# Mutating a minibinder against biotin carboxyl carrier protein

The target is the biotin carboxyl carrier protein of acetyl-CoA carboxylase from Actinomycetes, or possibly one domain of it. The site of interest spans parts of its strands and loops, and the binder is a helical miniprotein of 86 residues.

Target sequence: MRAPLLGTLYRSPKPGEPPFVEVGDRVEADSALCIVEVMKLMNSVTAGVAGEVSRILVPDAELVEFDQPLFVVRRLP

Starting binder: GSADEARNERYAENIRELMRNNGVSPEEMRERLAAMLDPRHAELFRSVSSAEDAERLLERIVRSGSFSRRKAREALMIMGVIFAAQ

Folding the sequences together gives this model.
């Protein structure tokens, strides 16, 4: 799963709240993994596939670039 | 090359989707881009009437050191989407 636009990645919906996902979590294609804030617009980024979150590649509140890898989701058989 | 063109088109579509999902007009996107600049450059940017003029202004702003070249490229792609919608 890759960044759709340049922006700031947030792992939680608001500061101090639990992250959307952790490594090992099961997700569906429409499950939110993070927010990428672009020009003050919140862009909810979904998994796109059903599977398990196997890696999280970017820490919270970090600037990400277009097409930068963010998460690894392993498809389940 | 053609890989760069495909990448730019994915970016443009992602911008269109962002605007749709948030109910943001081309005019509001222009204001949001202008807000990324310092106030002097923001005012000039709001008066730009074409993508070519926007490119020239952004190149001068990048040379001044107040805006990164990468951000300028993204701003130009966004402006292209905005002008095409008008």
């Amino acid at each position: 799963m890759r960044a759709p636009l340049l922006g700031t990645l947030y792992r939680s919906p608001k500061p101090g709240e639990p992250p959307f996902v952790e490594v090992g979590d099961r997700v569906e294609a429409d499950s939110a993994l993070c927010i990428v804030e672009v020009m003050k617009l919140m862009n909810s980024v979904t998994a796109g596939v059903a599977g398990e979150v196997s890696r999280i590649l970017v820490p919270d509140a970090e600037l990400v670039e277009f097409d930068q890898p963010l998460f690894v989701v392993r498809r389940l058989p | 090359g053609s890989a760069d063109e495909a990448r730019n088109e994915r970016y443009a579509e992602n911008i269109r989707e962002l605007m749709r999902n948030n109910g943001v007009s081309p005019e509001e996107m222009r204001e949001r881009l202008a807000a990324m600049l310092d106030p002097r450059h923001a005012e000039l940017f709001r008066s730009v009437s074409s993508a070519e003029d926007a490119e020239r202004l952004l190149e001068r702003i990048v040379r001044s050191g107040s805006f990164s070249r990468r951000k300028a490229r993204e701003a130009l792609m966004i402006m292209g989407v905005i002008f095409a919608a008008q």

The target's strands contribute Val38, Leu41, Met42, Asn43 and Leu63 to the site, and its loops add Pro4, Leu5, Leu6, Met39, Lys40, Glu65, Phe66 and Asp67.

All structures and binding effects here are computed, not measured. Each mutant is made from and compared with the current lead, initially the starting binder, which has no reliable placement on the target. Mutations are always in the binder.

## Arg32 to Tyr, Ala34 to Leu

Problem: Neither helix 2 residue has a known target partner. What happens with an aromatic ring at 32 and a larger hydrophobe at 34?

Solution: Predicted affinity decreases, and the starting binder stays. With neither design reliably placed, contacts cannot explain why.

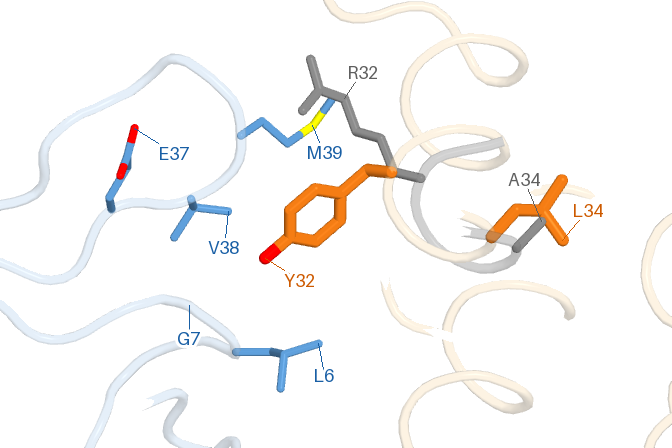
Arg32 to Tyr and Ala34 to Leu, with the old binder laid onto the new pose: old side chains gray, new ones orange, and target Leu6, Gly7, Glu37, Val38 and Met39 blue. Throughout, dashed lines are the polar contacts of just the one model drawn; the description keeps to bonds found in a majority of the models.

## Arg10 to Ala, Met36 to Tyr, Arg70 to His

Problem: These positions in helices 1, 2 and 5 also lack defined contacts. Does replacing two arginines and a methionine matter?

Solution: Predicted affinity is about the same and the placement remains uncertain. The mutations are not kept.

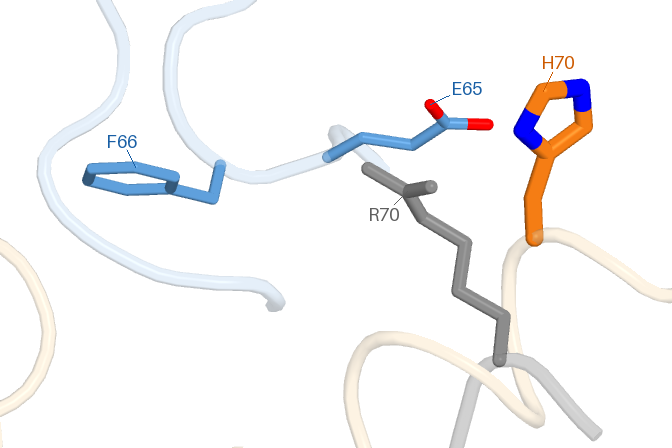
Arg70 to His, with target Glu65 and Phe66.

## Tyr11 to Phe, Glu74 to Ile

Problem: Helix 1 loses a hydroxyl and helix 5 a negative charge, both at positions without established partners. What follows?

Solution: The pair is predicted to be tolerated, with no clear gain, and is not carried forward. Contacts do emerge: Phe11 rests against target Leu5 and Phe66, while Ile74 grazes target Leu6.

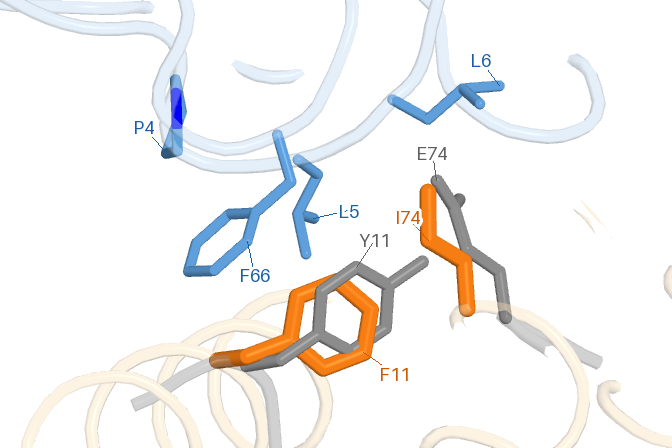
Tyr11 to Phe and Glu74 to Ile, with target Pro4, Leu5, Leu6 and Phe66.

## Leu18 to Glu, Asn22 to Ile, Arg70 to Thr

Problem: With no starting contacts to go on, what do you expect from adding an acid and a hydrophobe to helix 1 and removing a charge from helix 5?

Solution: The combination is predicted to impair binding and is dropped. No dependable structure shows the cause.

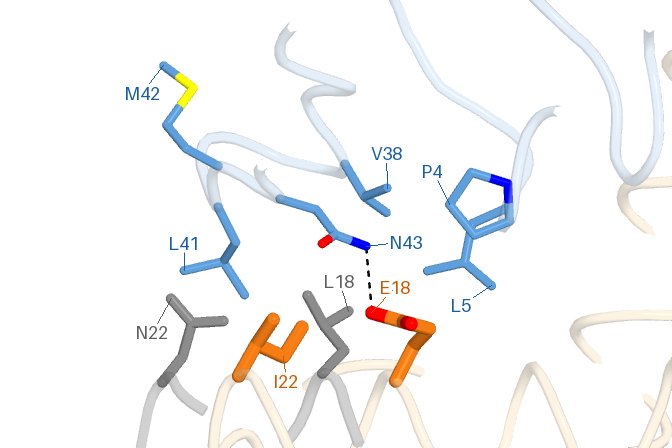
Leu18 to Glu and Asn22 to Ile, with target Pro4, Leu5, Val38, Leu41, Met42 and Asn43.

## Tyr11 to Glu, Lys71 to Arg, Ile78 to Thr

Problem: Helix 1 trades a ring for an acid, while helix 5 exchanges basic residues and gains a hydroxyl. The old residues have no assigned contacts. How does the mutant fare?

Solution: Predicted affinity increases, making this the current lead. Glu11 lies against target Phe66, Arg71 brushes target Leu6 and Leu63, and Thr78 just reaches target Met39. Glutamate may offer its methylene groups to the ring while keeping its charge in water, but no mutation can be credited alone.

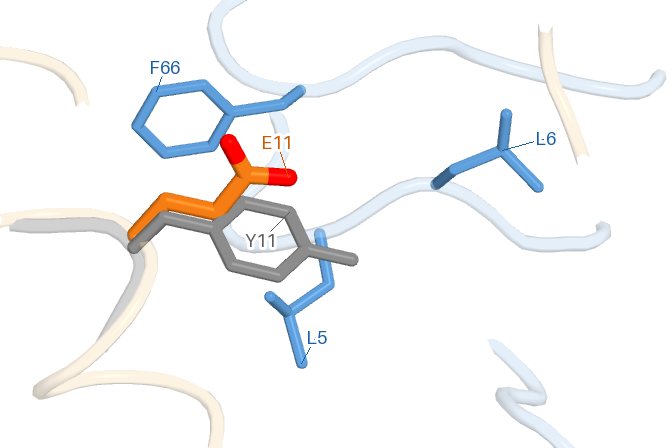
Tyr11 to Glu, with target Leu5, Leu6 and Phe66.

## Leu18 to Phe, Arg32 to Tyr

Problem: In the current lead, Leu18 nestles among target Leu5, Val38, Leu41 and Asn43. Arg32 touches target Leu41 and hydrogen-bonds to the backbone of target Met39. How do two aromatic rings compare?

Solution: Predicted affinity is far lower, and the mutant, which has no settled placement, is discarded. Phenylalanine may crowd the patch that leucine fits, and tyrosine may not reproduce arginine's hydrogen bond.

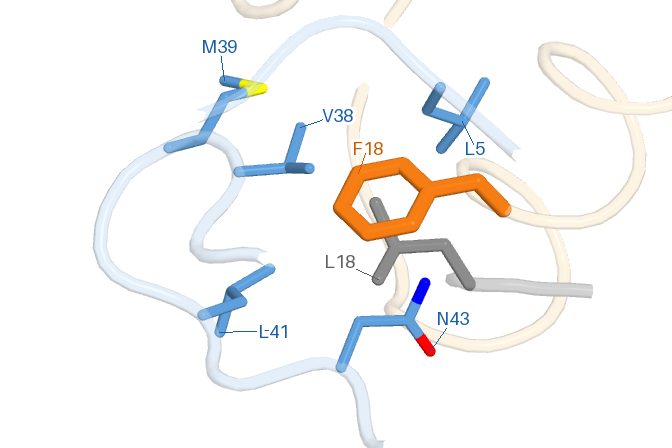
Leu18 to Phe, with target Leu5, Val38, Met39, Leu41 and Asn43.

## Leu18 to Phe, Val24 to Phe, Gly80 to Ser

Problem: Leu18 and the loop residue Val24 both touch target Leu41, while Gly80 in helix 5 has no consistent partner. What does enlarging all three do?

Solution: This is predicted to be very damaging, so the lead stands. The binding position becomes unclear. Phe18 is a suspect, being shared with the previous mutant, although Phe24 could also crowd target Leu41.

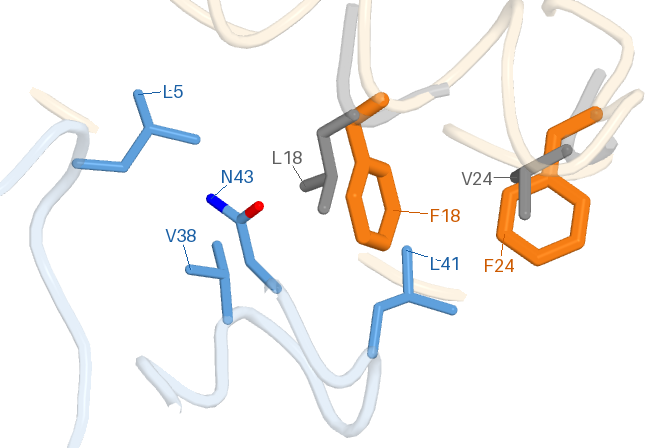
Leu18 to Phe and Val24 to Phe, laid onto the earlier design's pose, with target Leu5, Val38, Leu41 and Asn43.

## Leu18 to Ile, Arg32 to His, Arg71 to Tyr

Problem: Leu18 and Arg32 share target Leu41, and Arg71 skims target Leu6 and Leu63. What if leucine becomes its isomer and both arginines become rings?

Solution: Predicted affinity decreases, no clear binding mode remains, and the mutant is set aside. Isoleucine branches nearer the backbone and may fit less well, but either arginine replacement could be responsible.

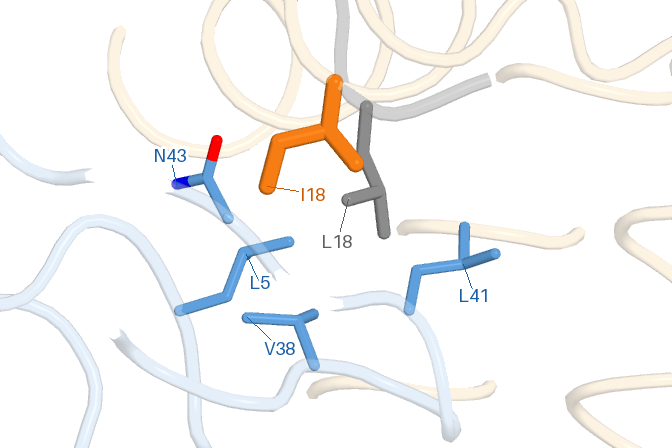
Leu18 to Ile, with target Leu5, Val38, Leu41 and Asn43.

## Arg10 to Lys, Glu11 to Leu

Problem: Both helix 1 residues lean on target Phe66, and Arg10 forms a salt bridge with target Asp67. What comes of a shorter base beside a hydrophobe?

Solution: The pair is predicted to impair binding and is not kept. Its contacts are uncertain. Lysine lacks arginine's flat guanidinium group, which may help engage a ring and a carboxylate together.

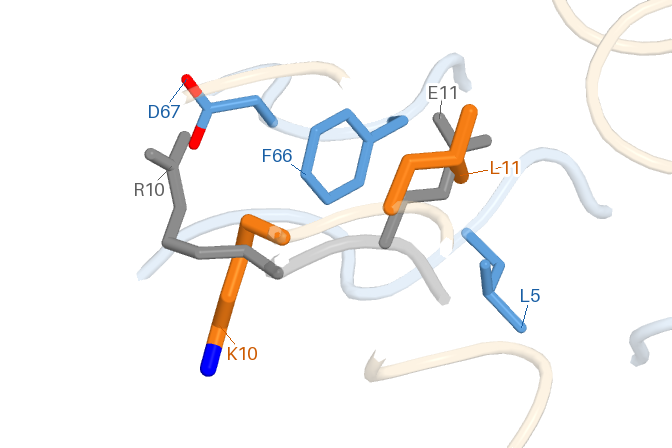
Arg10 to Lys and Glu11 to Leu, with target Leu5, Phe66 and Asp67.

## Met29 to Ser, Glu74 to His

Problem: Met29 in helix 2 meets target Met39, and Glu74 in helix 5 meets target Leu6. How do serine and histidine serve?

Solution: Predicted affinity decreases sharply, and the lead is unchanged. The mutant cannot be placed reliably. Serine is probably too short and polar to replace methionine's packing, and histidine's share is unknown.

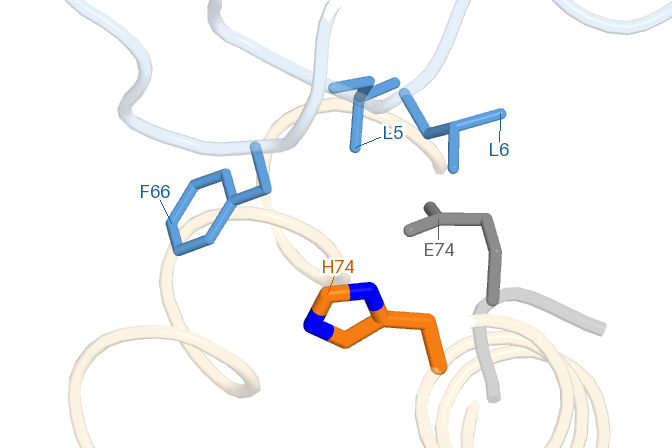
Glu74 to His, laid onto the earlier design's pose, with target Leu5, Leu6 and Phe66.

## Asn14 to Tyr, Asn22 to Val, Glu74 to Thr

Problem: Asn14 in helix 1 hydrogen-bonds to the backbone of target Pro4 and touches target Leu5. Asn22 and Glu74 contact target Leu41 and Leu6, respectively. What do a ring and two short, branched residues bring?

Solution: Predicted affinity is much lower, with no trustworthy placement, and the mutant is dropped. Tyrosine probably forfeits the backbone bond, while valine and threonine are relatively poor helix formers.

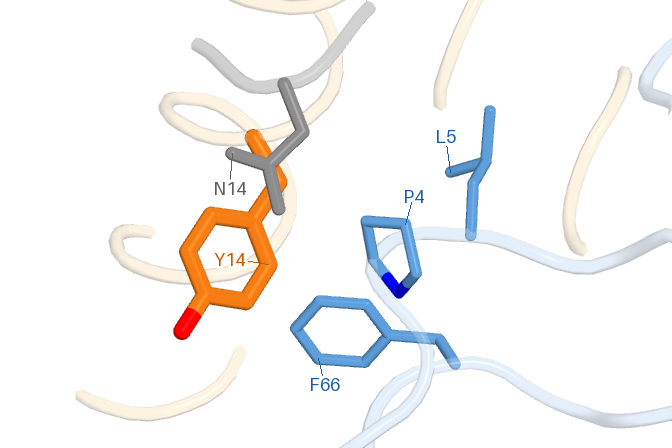
Asn14 to Tyr, with target Pro4, Leu5 and Phe66.

## Arg10 to Gly, Asn22 to Trp, Leu33 to Trp

Problem: Arg10 engages target Phe66 and Asp67, Asn22 touches target Leu41, and Leu33 in helix 2 touches target Met39. What if one side chain vanishes and two grow?

Solution: The set is predicted to be severely damaging and is rejected. Its position is unresolved, but glycine cannot form the salt bridge, and the tryptophans may be too bulky.

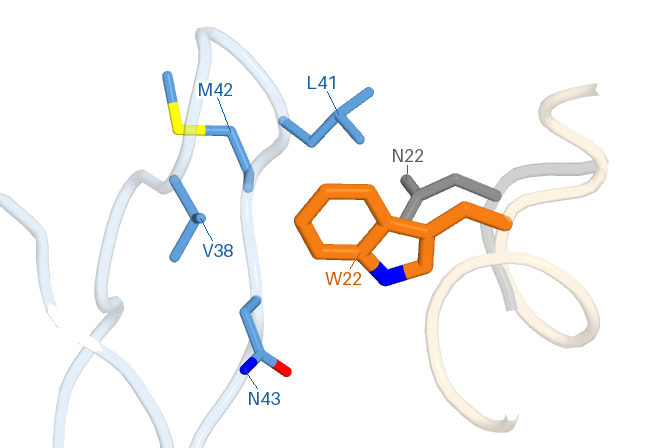
Asn22 to Trp, laid onto the earlier design's pose, with target Val38, Leu41, Met42 and Asn43.

## Glu11 to Met, Asn14 to Lys

Problem: Glu11 sits against target Phe66, and one helical turn away Asn14 bonds to the backbone of target Pro4. How do two long, flexible replacements perform?

Solution: Predicted affinity is lower, so the lead remains. New contacts cannot be assigned. Lysine may overshoot the hydrogen bond, and methionine may lack something glutamate provides.

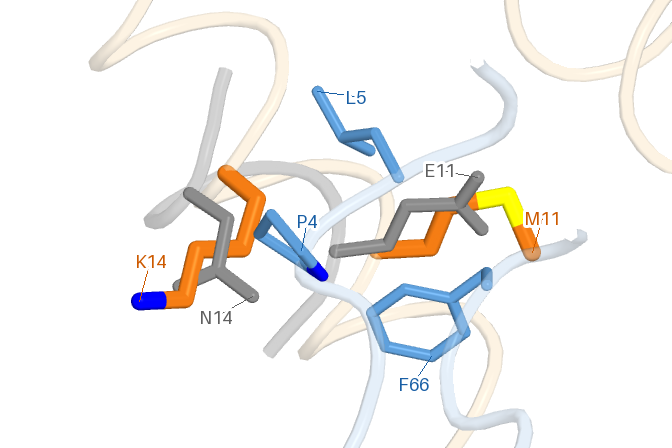
Glu11 to Met and Asn14 to Lys, with target Pro4, Leu5 and Phe66.

## Asn22 to Leu, Glu74 to Leu

Problem: Asn22 contacts target Leu41, and Glu74 contacts target Leu6. What is the effect of leucine at both?

Solution: The pair is predicted to improve binding, and this mutant becomes the current lead. Leu22 still meets target Leu41, and Leu74 spans target Leu6 and Met39, although Arg32 loses its hydrogen bond to the target backbone. Added hydrophobic packing plausibly outweighs that loss.

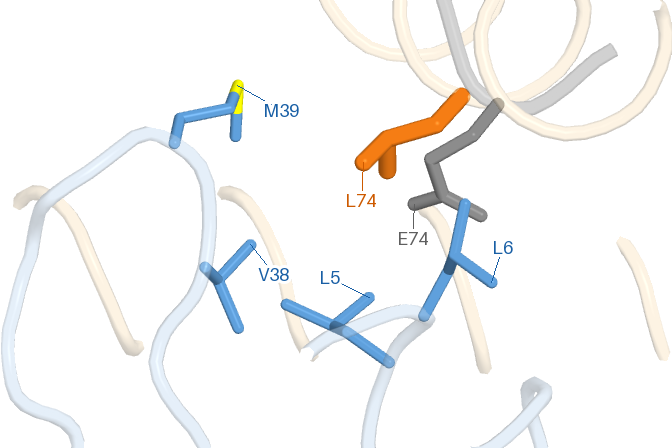
Glu74 to Leu, with target Leu5, Leu6, Val38 and Met39.

## Arg10 to Lys, Glu11 to Lys, Leu74 to Val

Problem: Arg10 and Glu11 touch target Phe66, Arg10 also pairs with target Asp67, and Leu74 covers target Leu6 and Met39. What do two lysines and a smaller hydrophobe do?

Solution: Predicted affinity decreases greatly, the placement is no longer clear, and none is kept. Valine may be too short to reach both partners, and the lysines may disturb the contacts around target Phe66.

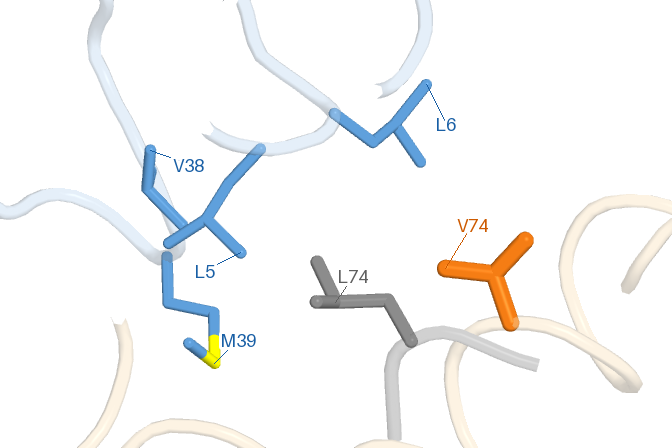
Leu74 to Val, laid onto the earlier design's pose, with target Leu5, Leu6, Val38 and Met39.

## Leu22 to Asn, Arg32 to Met, Asp38 to Ser

Problem: Leu22 and Arg32 both rest on target Leu41, while the binder's loop residue Asp38 makes no lasting target contact. What follows from restoring asparagine and removing two charges?

Solution: The combination is predicted to be advantageous and gives the new lead. Asn22 and Met32 both touch target Leu41, and Ser38 has no steady partner. With arginine's hydrogen bond already gone, methionine may suit this nonpolar contact better, though the contacts alone do not explain the gain.

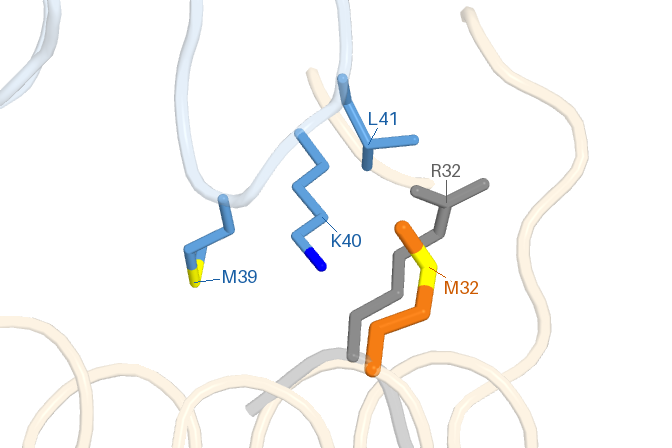
Arg32 to Met, with target Met39, Lys40 and Leu41.

## The final design

The last mutant is the best overall: GSADEARNEREAENIRELMRNNGVSPEEMREMLAAMLSPRHAELFRSVSSAEDAERLLERIVRSGSFSRRRARLALMTMGVIFAAQ

It carries Tyr11 to Glu, Arg32 to Met, Asp38 to Ser, Lys71 to Arg, Glu74 to Leu and Ile78 to Thr. Its predicted affinity is far higher than the starting binder's, and its interface is modelled with moderate confidence.

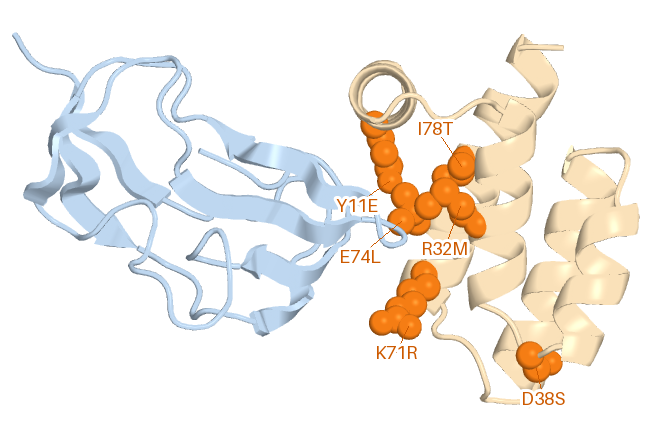
The final complex, with the target pale blue, the binder pale orange and side chains that differ from the start as orange spheres.

## What this target wants

The predictions favor aliphatic packing at the center. Binder Leu18 meets target Leu5, Val38, Leu41 and Asn43, with Ile15 also on target Leu5. Binder Val24, Met32 and an asparagine or leucine at 22 surround target Leu41. Binder Met29, Leu33, Met36, Leu74 and Thr78 gather around target Met39, while Leu74 and Arg71 touch target Leu6.

Around that center, the favored design is polar. Binder Asn14 and Arg7 hydrogen-bond to the target backbone at Pro4 and Phe66, respectively. Binder Arg7, Arg10 and Glu11 lie against target Phe66, both arginines pair with target Asp67, and binder Arg70 pairs with target Glu65.

The predictions disfavor mutants that replace binder Leu18, Asn14 or the Arg10 and Glu11 pair, shrink Met29, put rings at 22, 24, 32 or 33, or put valine, threonine or histidine at 74. Since every mutant combines mutations, these single-position preferences remain inferences.